# Fitting an antibody to a Cas4 family exonuclease

Let us begin with a phenylalanine, the very last residue of the target chain, whose ring lay between the antibody's heavy and light domains. The target was a Cas4 family exonuclease from Klausavirus. Every complex here was modelled, and every binding outcome was predicted from those models rather than measured.

The target sequence: MTTYPQPLRDLATLVVTAQHAWTTETELQASIAETLKAAGLDPTREVVLSGGLGRVDLMVGKVGVEVKIKGSWQQLTRQVMRYTHAPEIGALLVITTKAAHAQNVPVQANGKPILTVFLNGAF

The starting antibody Fv: VH: QITLKESGPTLVKPTQTLTLTCTFSGFSLSTSKYTISWIRQPPGKALEWLASIRSDGEKYNNPSLKSRLTVTKDTSKNQVVLTMTNMDPVDTATYYCARRDNYYVPSGEEDIWGQGTLVTVSS VL: DIQMTQSPSSLSTSVGDRVTITCRASQDGFNLPAWYQQKPGKAPKLLIYAAFIKASGVASRFSGSGSGTDFTFTISSLQPEDVATYFCQQDRGGTTTFGQGTKLEIK

A model of the two together, with the target as the first chain:
């Protein structure tokens, strides 16, 4: 049973309790970055990971933040599993508007926690 | 003013299919990111979530009931429809539709419920 | 699927008393439950969402707290109009589940 570190839970709470206006994934990413910045954090956008492992939407310290509004949970799983190989990534936060992502994406990989959050909340 | 109202049969025989309609006013699913949910409550018992549909067409079902449930929307009529197959006396309950604000916004209308409709399943 | 277990199932206390209701999630996930008030014959009314945020127009005596699996709903000073059944509801993870309810009465 994976227990999420409190800083990861705090980051998730900050994002999901803020107002986000968006129509595209890029707009949601920008809205999340502004939320984090307004809270006194220092998010970096579009961070290229070592070893050709990809580009994560945001980084806050060693937390990679990935934003999804579409796509299958299987594709997302492959993407986050790939990211956990990067030394820059200590944990992953996935913010999604699709329930299937929150239901199915693994909670950890390579000893790194993966917290997938359904942005819309209950109902 | 925002309102939701449940309509449909109040008496259903065992094995029959229940169809309930949620008709709402004061907002539109075509221009907003709301979720319409169906929740039931057997007399004197706990609330049970059945199914939800979001303005973009994303659907979610209670896993324990998913084979019996269909939820659809008709955006032009401001309606959401629940179909539940193979009704049984244990399904006797008050059925509610409710709207949830998909964004955290202090608005006074964070969720809105219909008044509910009692459906009795009996021979 | 995350089950929410409330305690106590019923509670009888006096006007002015502090009321505490707890809700435990069956799994340690990201849980930010809501709390609802329901009076007889009426639909539920949202009081608290995201574990600790009061809905608009909700009296200051109502509050929520907790994290992980253990969540608490508090009425700091019970009023006669607070007689109702209270439900917690988990609001993350892609499904919705409710606690079984706590019936609150005045002695």
């Amino acid at each position: 049973m994976t227990t999420y570190p409190q800083p990861l839970r705090d980051l998730a709470t900050l994002v999901v309790t803020a107002q986000h206006a968006w129509t595209t994934e890029t707009e949601l990413q920008a809205s999340i970055a502004e939320t984090l910045k307004a809270a006194g954090l220092d998010p970096t956008r579009e961070v290229v990971l070592s070893g050709g492992l990809g580009r994560v939407d945001l980084m806050v310290g060693k937390v990679g933040v990935e934003v999804k509004i579409k796509g299958s949970w299987q594709q997302l799983t492959r993407q986050v599993m790939r990211y956990t190989h990067a030394p820059e990534i200590g944990a992953l936060l996935v913010i999604t508007t699709k329930a299937a992502h929150a239901q199915n994406v693994p909670v950890q990989a390579n000893g790194k926690p993966i917290l997938t959050v359904f942005l819309n909340g209950a109902f | 003013q925002i309102t939701l109202k449940e309509s449909g049969p109040t008496l259903v025989k065992p094995t029959q299919t229940l169809t309930l309609t949620c008709t709402f006013s004061g907002f539109s699913l075509s221009t907003s990111k709301y979720t319409i949910s169906w929740i039931r409550q057997p007399p004197g018992k706990a609330l049970e979530w059945l199914a939800s549909i979001r303005s973009d067409g994303e659907k979610y079902n209670n896993p324990s009931l998913k084979s019996r449930l269909t939820v659809t929307k008709d955006t032009s009529k401001n309606q959401v429809v629940l179909t539940m197959t193979n009704m049984d006396p244990v399904d006797t309950a008050t059925y509610y539709c409710a709207r949830r604000d998909n964004y955290y916004v202090p608005s006074g209308e964070e969720d809105i419920w219909g008044q509910g409709t009692l459906v009795t399943v009996s021979s | 699927d995350i089950q929410m277990t409330q305690s106590p199932s019923s509670l009888s206390t006096s006007v002015g008393d502090r009321v505490t209701i707890t809700c435990r999630a069956s799994q340690d996930g990201f849980n930010l439950p809501a709390w609802y008030q329901q009076k007889p014959g009426k639909a539920p009314k949202l009081l608290i969402y995201a574990a600790f945020i009061k809905a608009s127009g909700v009296a200051s005596r109502f509050s929520g707290s907790g994290s992980g699996t253990d969540f608490t709903f508090t009425i700091s000073s019970l009023q006669p109009e607070d007689v109702a059944t209270y439900f917690c509801q988990q609001d993350r993870g892609g499904t919705t589940t409710f606690g079984q309810g706590t019936k609150l009465e005045i002695k």

Antibody residues carry HC for heavy chain or LC for light chain, and all others belong to the target. Numbering is sequential along each chain.

At the start, that terminal Phe123 rested against HC Ser37, HC Ile39, HC Arg100 and LC Tyr36. The second HC loop reached target Lys98, while the first LC loop met a helix and its neighbouring strand. Each trial altered the best design so far, which we will call the working design.

## Trial 1

HC Val105 to Thr was paired with LC Phe30 to Ile, and predicted affinity fell sharply. HC Val105 had touched target Gln19. The LC Phe30 ring had spanned Arg9, Ala12, Thr13 and Val16 on the helix and Leu115 and Val117 on the strand. The variant could not be placed reliably, leaving no new contacts to inspect. A smaller, branched side chain may have covered that patch poorly, though either substitution could have been responsible.

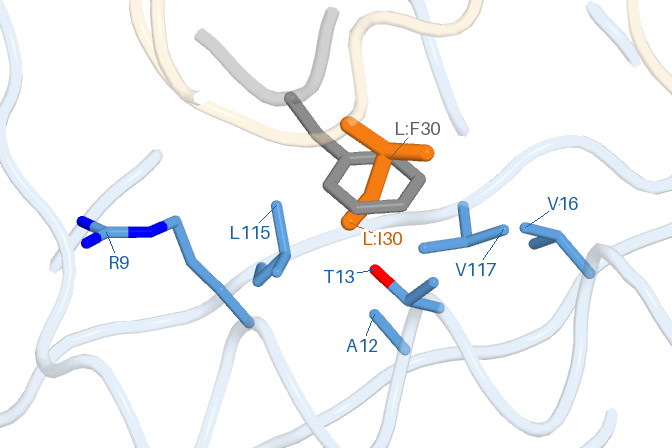
LC Phe30 to Ile, with the old side chain gray, the new one orange, and target residues including Arg9, Val16 and Leu115 blue. These views use one predicted model apiece and draw its polar contacts as dashes; some don't hold up in repeat predictions, and the text doesn't count them.

## Trial 2

With HC Glu58 to Asp and LC Gly29 to Tyr, predicted affinity rose. The shorter acid kept the salt bridge to target Lys98 and added a hydrogen bond to the Ala99 backbone. The glycine had offered only a backbone hydrogen bond to Arg9, whereas tyrosine lay against Tyr4 and Leu115 and bonded to the Thr116 backbone. Tyrosine can both cover nonpolar surface and satisfy a polar group, which plausibly suited this strand. The credit could not be divided, and both substitutions entered the working design.

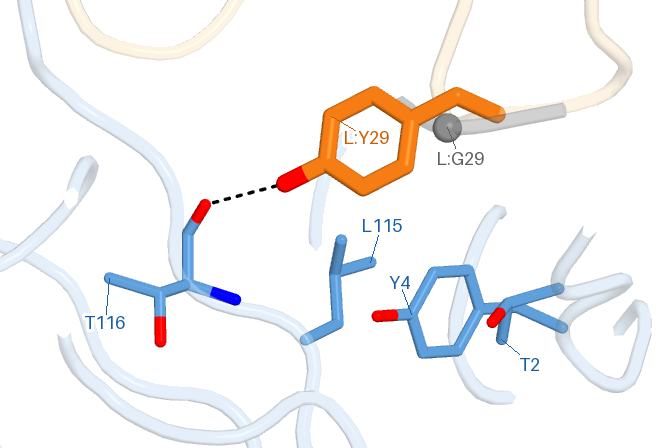
LC Gly29 to Tyr beside target Tyr4, Leu115 and Thr116.

## Trial 3

Next came HC Arg100 to Gln and HC Tyr103 to Glu, a pair that was inferior by the score. Arginine had lain along target Asn120 and Phe123 and hydrogen-bonded to the Gly121 backbone; glutamine only grazed Gly121. Tyrosine had engaged His20, Trp22 and Gly121, while glutamate found no lasting partner. The loop had probably loosened its hold on the target's tail.

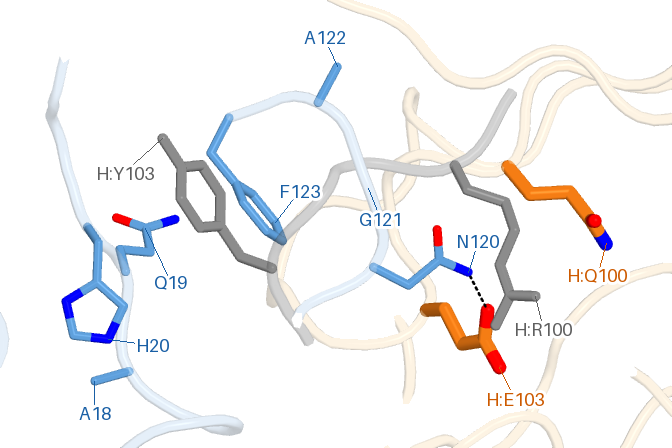
HC Arg100 to Gln and HC Tyr103 to Glu near target His20, Asn120, Gly121 and Phe123.

## Trial 4

Predicted affinity fell steeply after HC Lys33 to Phe and LC Asp28 to Gln. The lysine had only brushed target Trp22, but the aspartate had formed a salt bridge with Arg9, which neutral glutamine cannot reproduce. No dependable pose emerged. The missing charge was a reasonable suspect, although the bulky new ring could also have interfered.

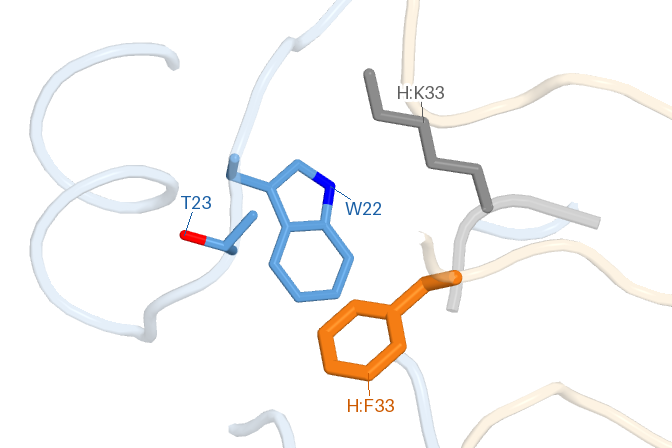
HC Lys33 to Phe beside target Trp22 and Thr23.

## Trial 5

HC Thr35 to Tyr, together with HC Arg54 to Asp, was superior by the score. Threonine had made no stable contact, and the longer tyrosine reached target Phe118. Arginine had bonded to the Thr97 backbone; aspartate instead formed a salt bridge with Lys98, as HC Asp56 now did too. Consider the charges: a positive group near a target lysine had become negative. That, the aromatic contact, or both probably outweighed the packing lost elsewhere on Phe118 and Phe123. Both substitutions were carried forward.

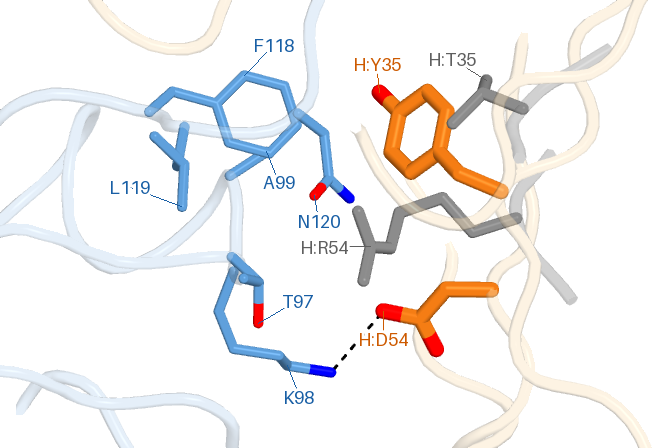
HC Arg54 to Asp and HC Thr35 to Tyr with target Thr97, Lys98 and Phe118.

## Trial 6

LC Asn31 to Ile and LC Gly94 to Pro brought a large fall in predicted affinity. Neither residue at LC position 31 held a steady contact. The glycine backbone had hydrogen-bonded to target Gln103, whereas proline simply rested against Ala99 and Gln103. Proline lacks an amide hydrogen and restricts the backbone, so it may have suited this loop poorly. LC Tyr29 also lost its bond to Thr116.

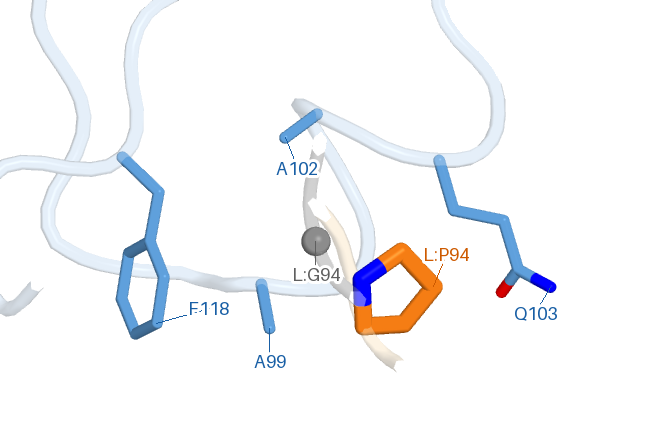
LC Gly94 to Pro near target Ala99, Ala102 and Gln103.

## Trial 7

When LC Gly94 to Pro was combined with HC Tyr60 to Val, predicted affinity fell. Valine kept the tyrosine's contacts with target Ala99 and Ala100 and added Gln103. Proline again gave up the glycine's hydrogen bond, only skimming Ala102 and Gln103. This time the HC Asn61 backbone bonded to Gln103, which perhaps softened the loss.

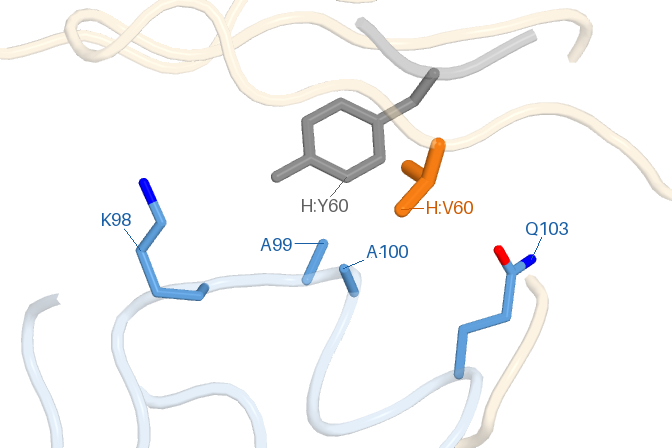
HC Tyr60 to Val beside target Ala99, Ala100 and Gln103.

## Trial 8

The variant with HC Asn102 to Tyr and LC Asp91 to Arg was far inferior by the score. Asparagine had hardly reached target Trp22, while the tyrosine's backbone bonded to those of Gly121 and Ala122. Arginine kept the aspartate's contact with Phe118 and added Phe123. But look farther out: HC Ile112 left Phe123, and LC Tyr29 lost both Tyr4 and its Thr116 bond. The added bulk or reversed charge may have unsettled the wider fit.

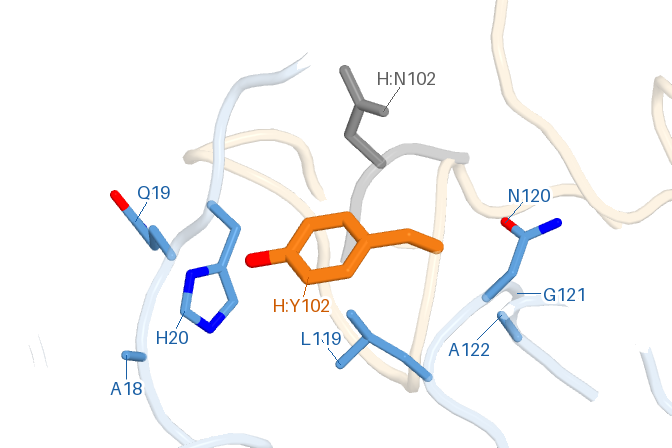
HC Asn102 to Tyr near target Asn120, Gly121 and Ala122, with the old binder laid onto the new pose.

## Trial 9

HC Asn102 to Tyr returned alongside LC Phe30 to Leu, and predicted affinity fell. The tyrosine made only glancing contact with target Asn120 and Gly121. Leucine retained Arg9, Ala12 and Val117 but missed Thr13, Val16 and Leu115. Being hydrophobic was apparently not enough to replace a broad, flat ring.

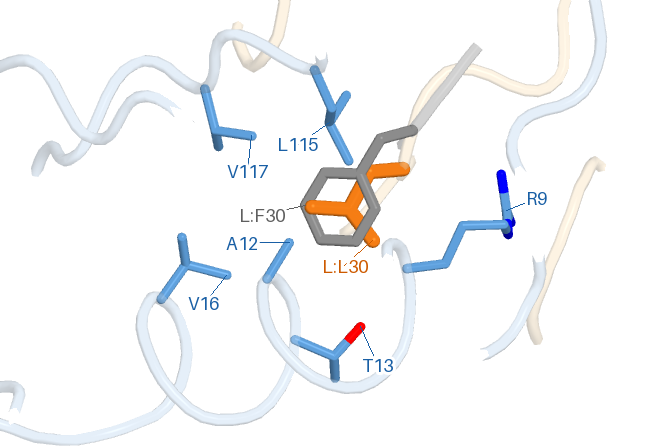
LC Phe30 to Leu among target Arg9, Ala12, Val16 and Val117.

## Trial 10

Pairing HC Asn102 to Tyr with HC Glu109 to Leu gave a design inferior by the score. Tyrosine traded a faint contact with target Trp22 for faint ones with Gly121 and Ala122, and HC position 109 had no steady partner before or after. The cost may have been indirect. Although HC Tyr35 gained hydrogen bonds, HC Ile112 lost Phe123, LC Leu32 lost Thr13, and LC Tyr29 lost its Thr116 bond.

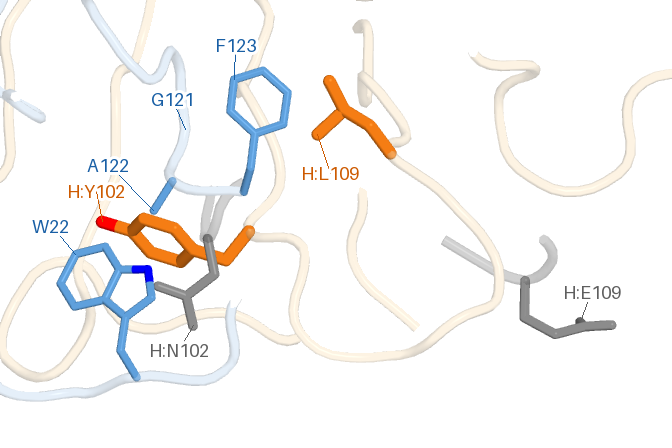
HC Asn102 to Tyr and HC Glu109 to Leu with target Trp22, Gly121, Ala122 and Phe123.

## Trial 11

Predicted affinity fell a long way with LC Phe30 to Leu plus LC Gly94 to Pro. Leucine now touched only target Leu115 and Val117, giving up the helix that phenylalanine had covered. Proline leaned on Gln103 without the glycine's hydrogen bond. Separate LC footholds seemed to have suffered at once, and new helix contacts from LC Leu32 and LC Phe52 did not compensate.

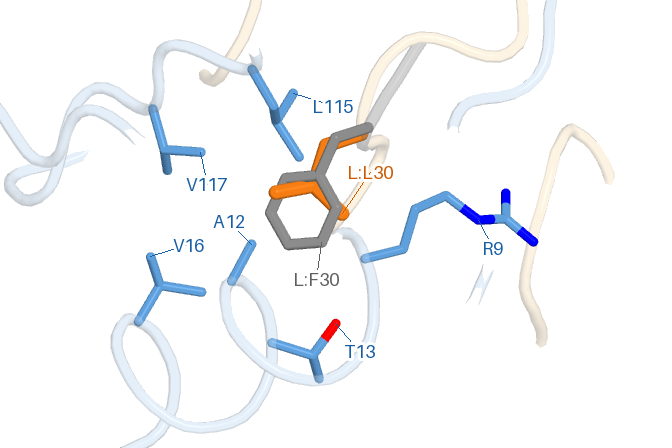
LC Phe30 to Leu with target Thr13, Val16, Leu115 and Val117.

## Trial 12

HC Tyr103 to Asp with LC Phe30 to Leu was markedly inferior by the score. Leucine again covered just target Arg9, Ala12 and Val117. HC Tyr103 no longer had a steady contact in the working design, and aspartate made none either. The contacts did not explain why this loss was larger than in trial 9.

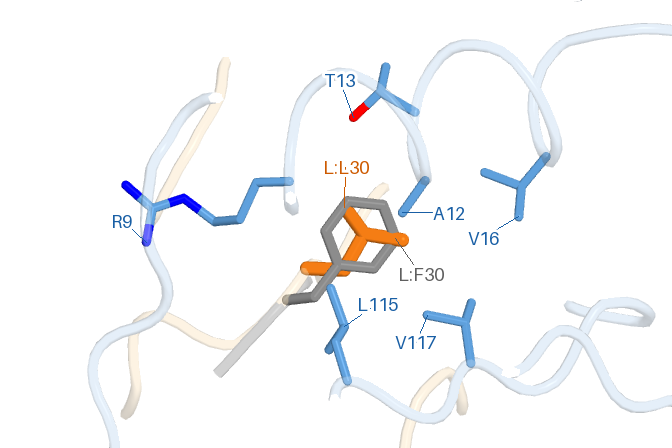
LC Phe30 to Leu beside target Arg9, Ala12, Leu115 and Val117.

## Trial 13

After LC Tyr49 to Phe and LC Gly93 to Arg, predicted affinity fell heavily. Tyrosine had scarcely met target Ala122, while phenylalanine pressed against Val16, Gly121 and Ala122. Arginine replaced the glycine's light touch on Ala102 and Gln103 with a backbone bond to Gln103. Yet the whole pose moved, separating HC Ile112 from Phe123 and LC Phe30 from Val16, and breaking the LC Tyr29 bond to Thr116. Those losses probably outweighed the local gains.

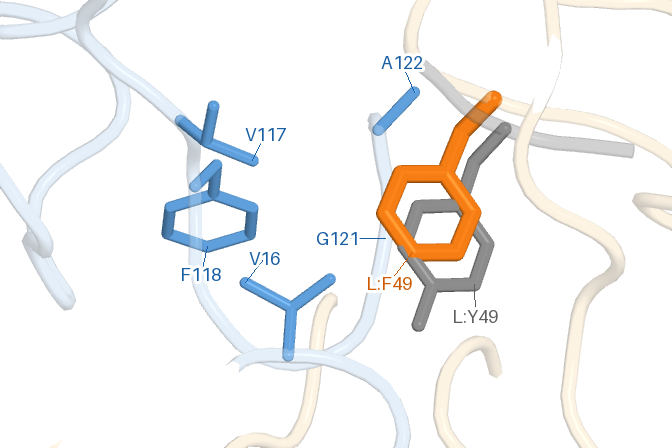
LC Tyr49 to Phe near target Val16, Gly121 and Ala122, with the old binder superimposed on the new pose.

## Trial 14

LC Leu32 to Gln and LC Thr96 to Tyr were together inferior by the score. Leucine had touched target Thr13, and glutamine met Val16 instead. Where threonine had only grazed Phe123, tyrosine lay against Phe118, Gly121 and Phe123. However, LC Arg92 lost a hydrogen bond to the Phe118 backbone. The larger ring may have disturbed its own loop, or polar glutamine may have been a poor neighbour for valine.

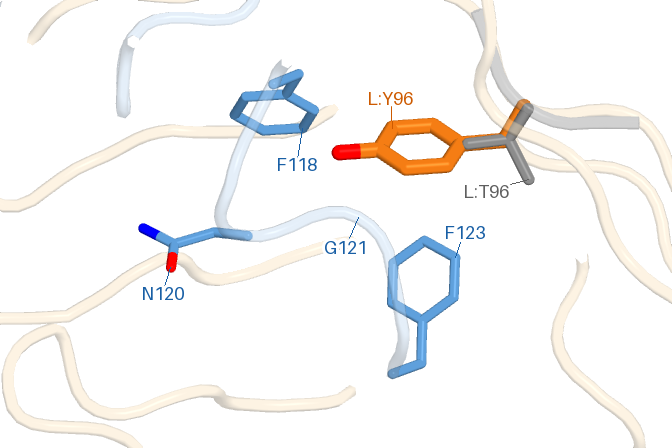
LC Thr96 to Tyr beside target Phe118, Gly121 and Phe123.

## Trial 15

With LC Tyr29 to Met and LC Phe30 to Gln, predicted affinity fell sharply. The aromatic packing across target Tyr4, the helix and the strand disappeared. Both new residues bonded through their backbones to Arg9, and glutamine also reached the backbones of Ala102 and Thr116. The antibody shifted, losing hydrogen bonds from LC Arg92 to Phe118 and LC Gly94 to Gln103. Polar contacts seemed a poor exchange for covering this largely nonpolar surface.

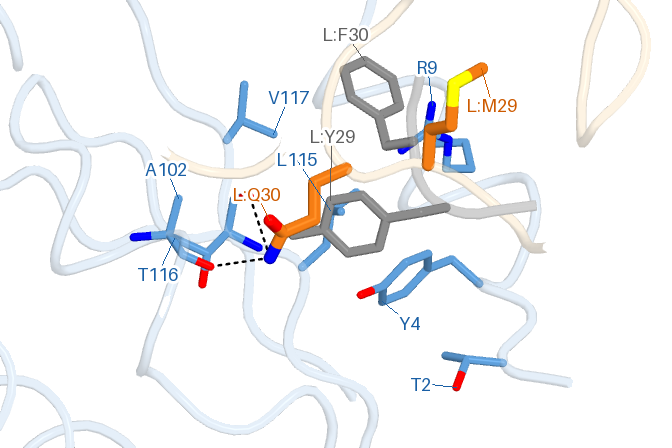
LC Phe30 to Gln and LC Tyr29 to Met with target Tyr4, Arg9, Leu115 and Thr116.

## What the target asked of a binder

The best design was the one from trial 5, far superior to the start by the score. It carried HC Thr35 to Tyr, HC Arg54 to Asp, HC Glu58 to Asp and LC Gly29 to Tyr.

Its sequence: VH: QITLKESGPTLVKPTQTLTLTCTFSGFSLSTSKYYISWIRQPPGKALEWLASIDSDGDKYNNPSLKSRLTVTKDTSKNQVVLTMTNMDPVDTATYYCARRDNYYVPSGEEDIWGQGTLVTVSS VL: DIQMTQSPSSLSTSVGDRVTITCRASQDYFNLPAWYQQKPGKAPKLLIYAAFIKASGVASRFSGSGSGTDFTFTISSLQPEDVATYFCQQDRGGTTTFGQGTKLEIK

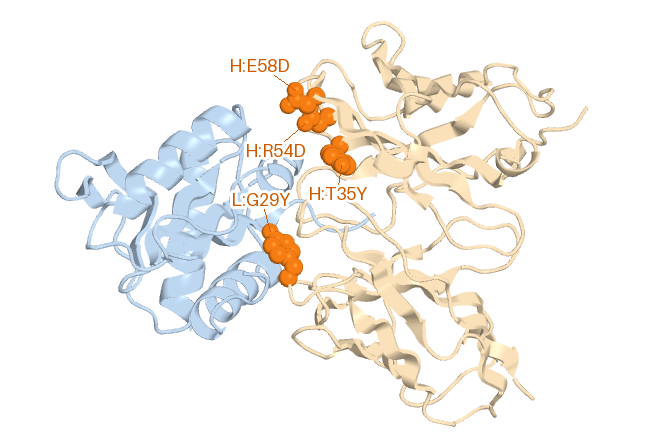
The final complex, with the target pale blue, the binder pale orange, and side chains that differ from the start as orange spheres.

So what should we take away? Substitutions always came in pairs, so lessons about single positions remained inferences. On the helix and strand, the predictions favored aromatic rings: LC Phe30 bridging the two, and LC Tyr29 covering target Tyr4 and Leu115. They favored acids facing the target's positive charges, with LC Asp28 at Arg9 and HC Asp54, HC Asp56 and HC Asp58 around Lys98. Toward the tail, they favored the HC Tyr35 ring on Phe118, the long, hydrogen-bonding HC Arg100 beside Asn120, and a largely hydrophobic pocket for Phe123 that included HC Ile39, HC Ile112, HC Trp113 and LC Tyr36.

The predictions went against designs with smaller or polar residues at LC position 30, proline in place of LC Gly94, tyrosine at HC position 102, or an acid at HC position 103. They also favored keeping extra bulk out of the third LC loop, where new local contacts repeatedly came with the loss of established ones.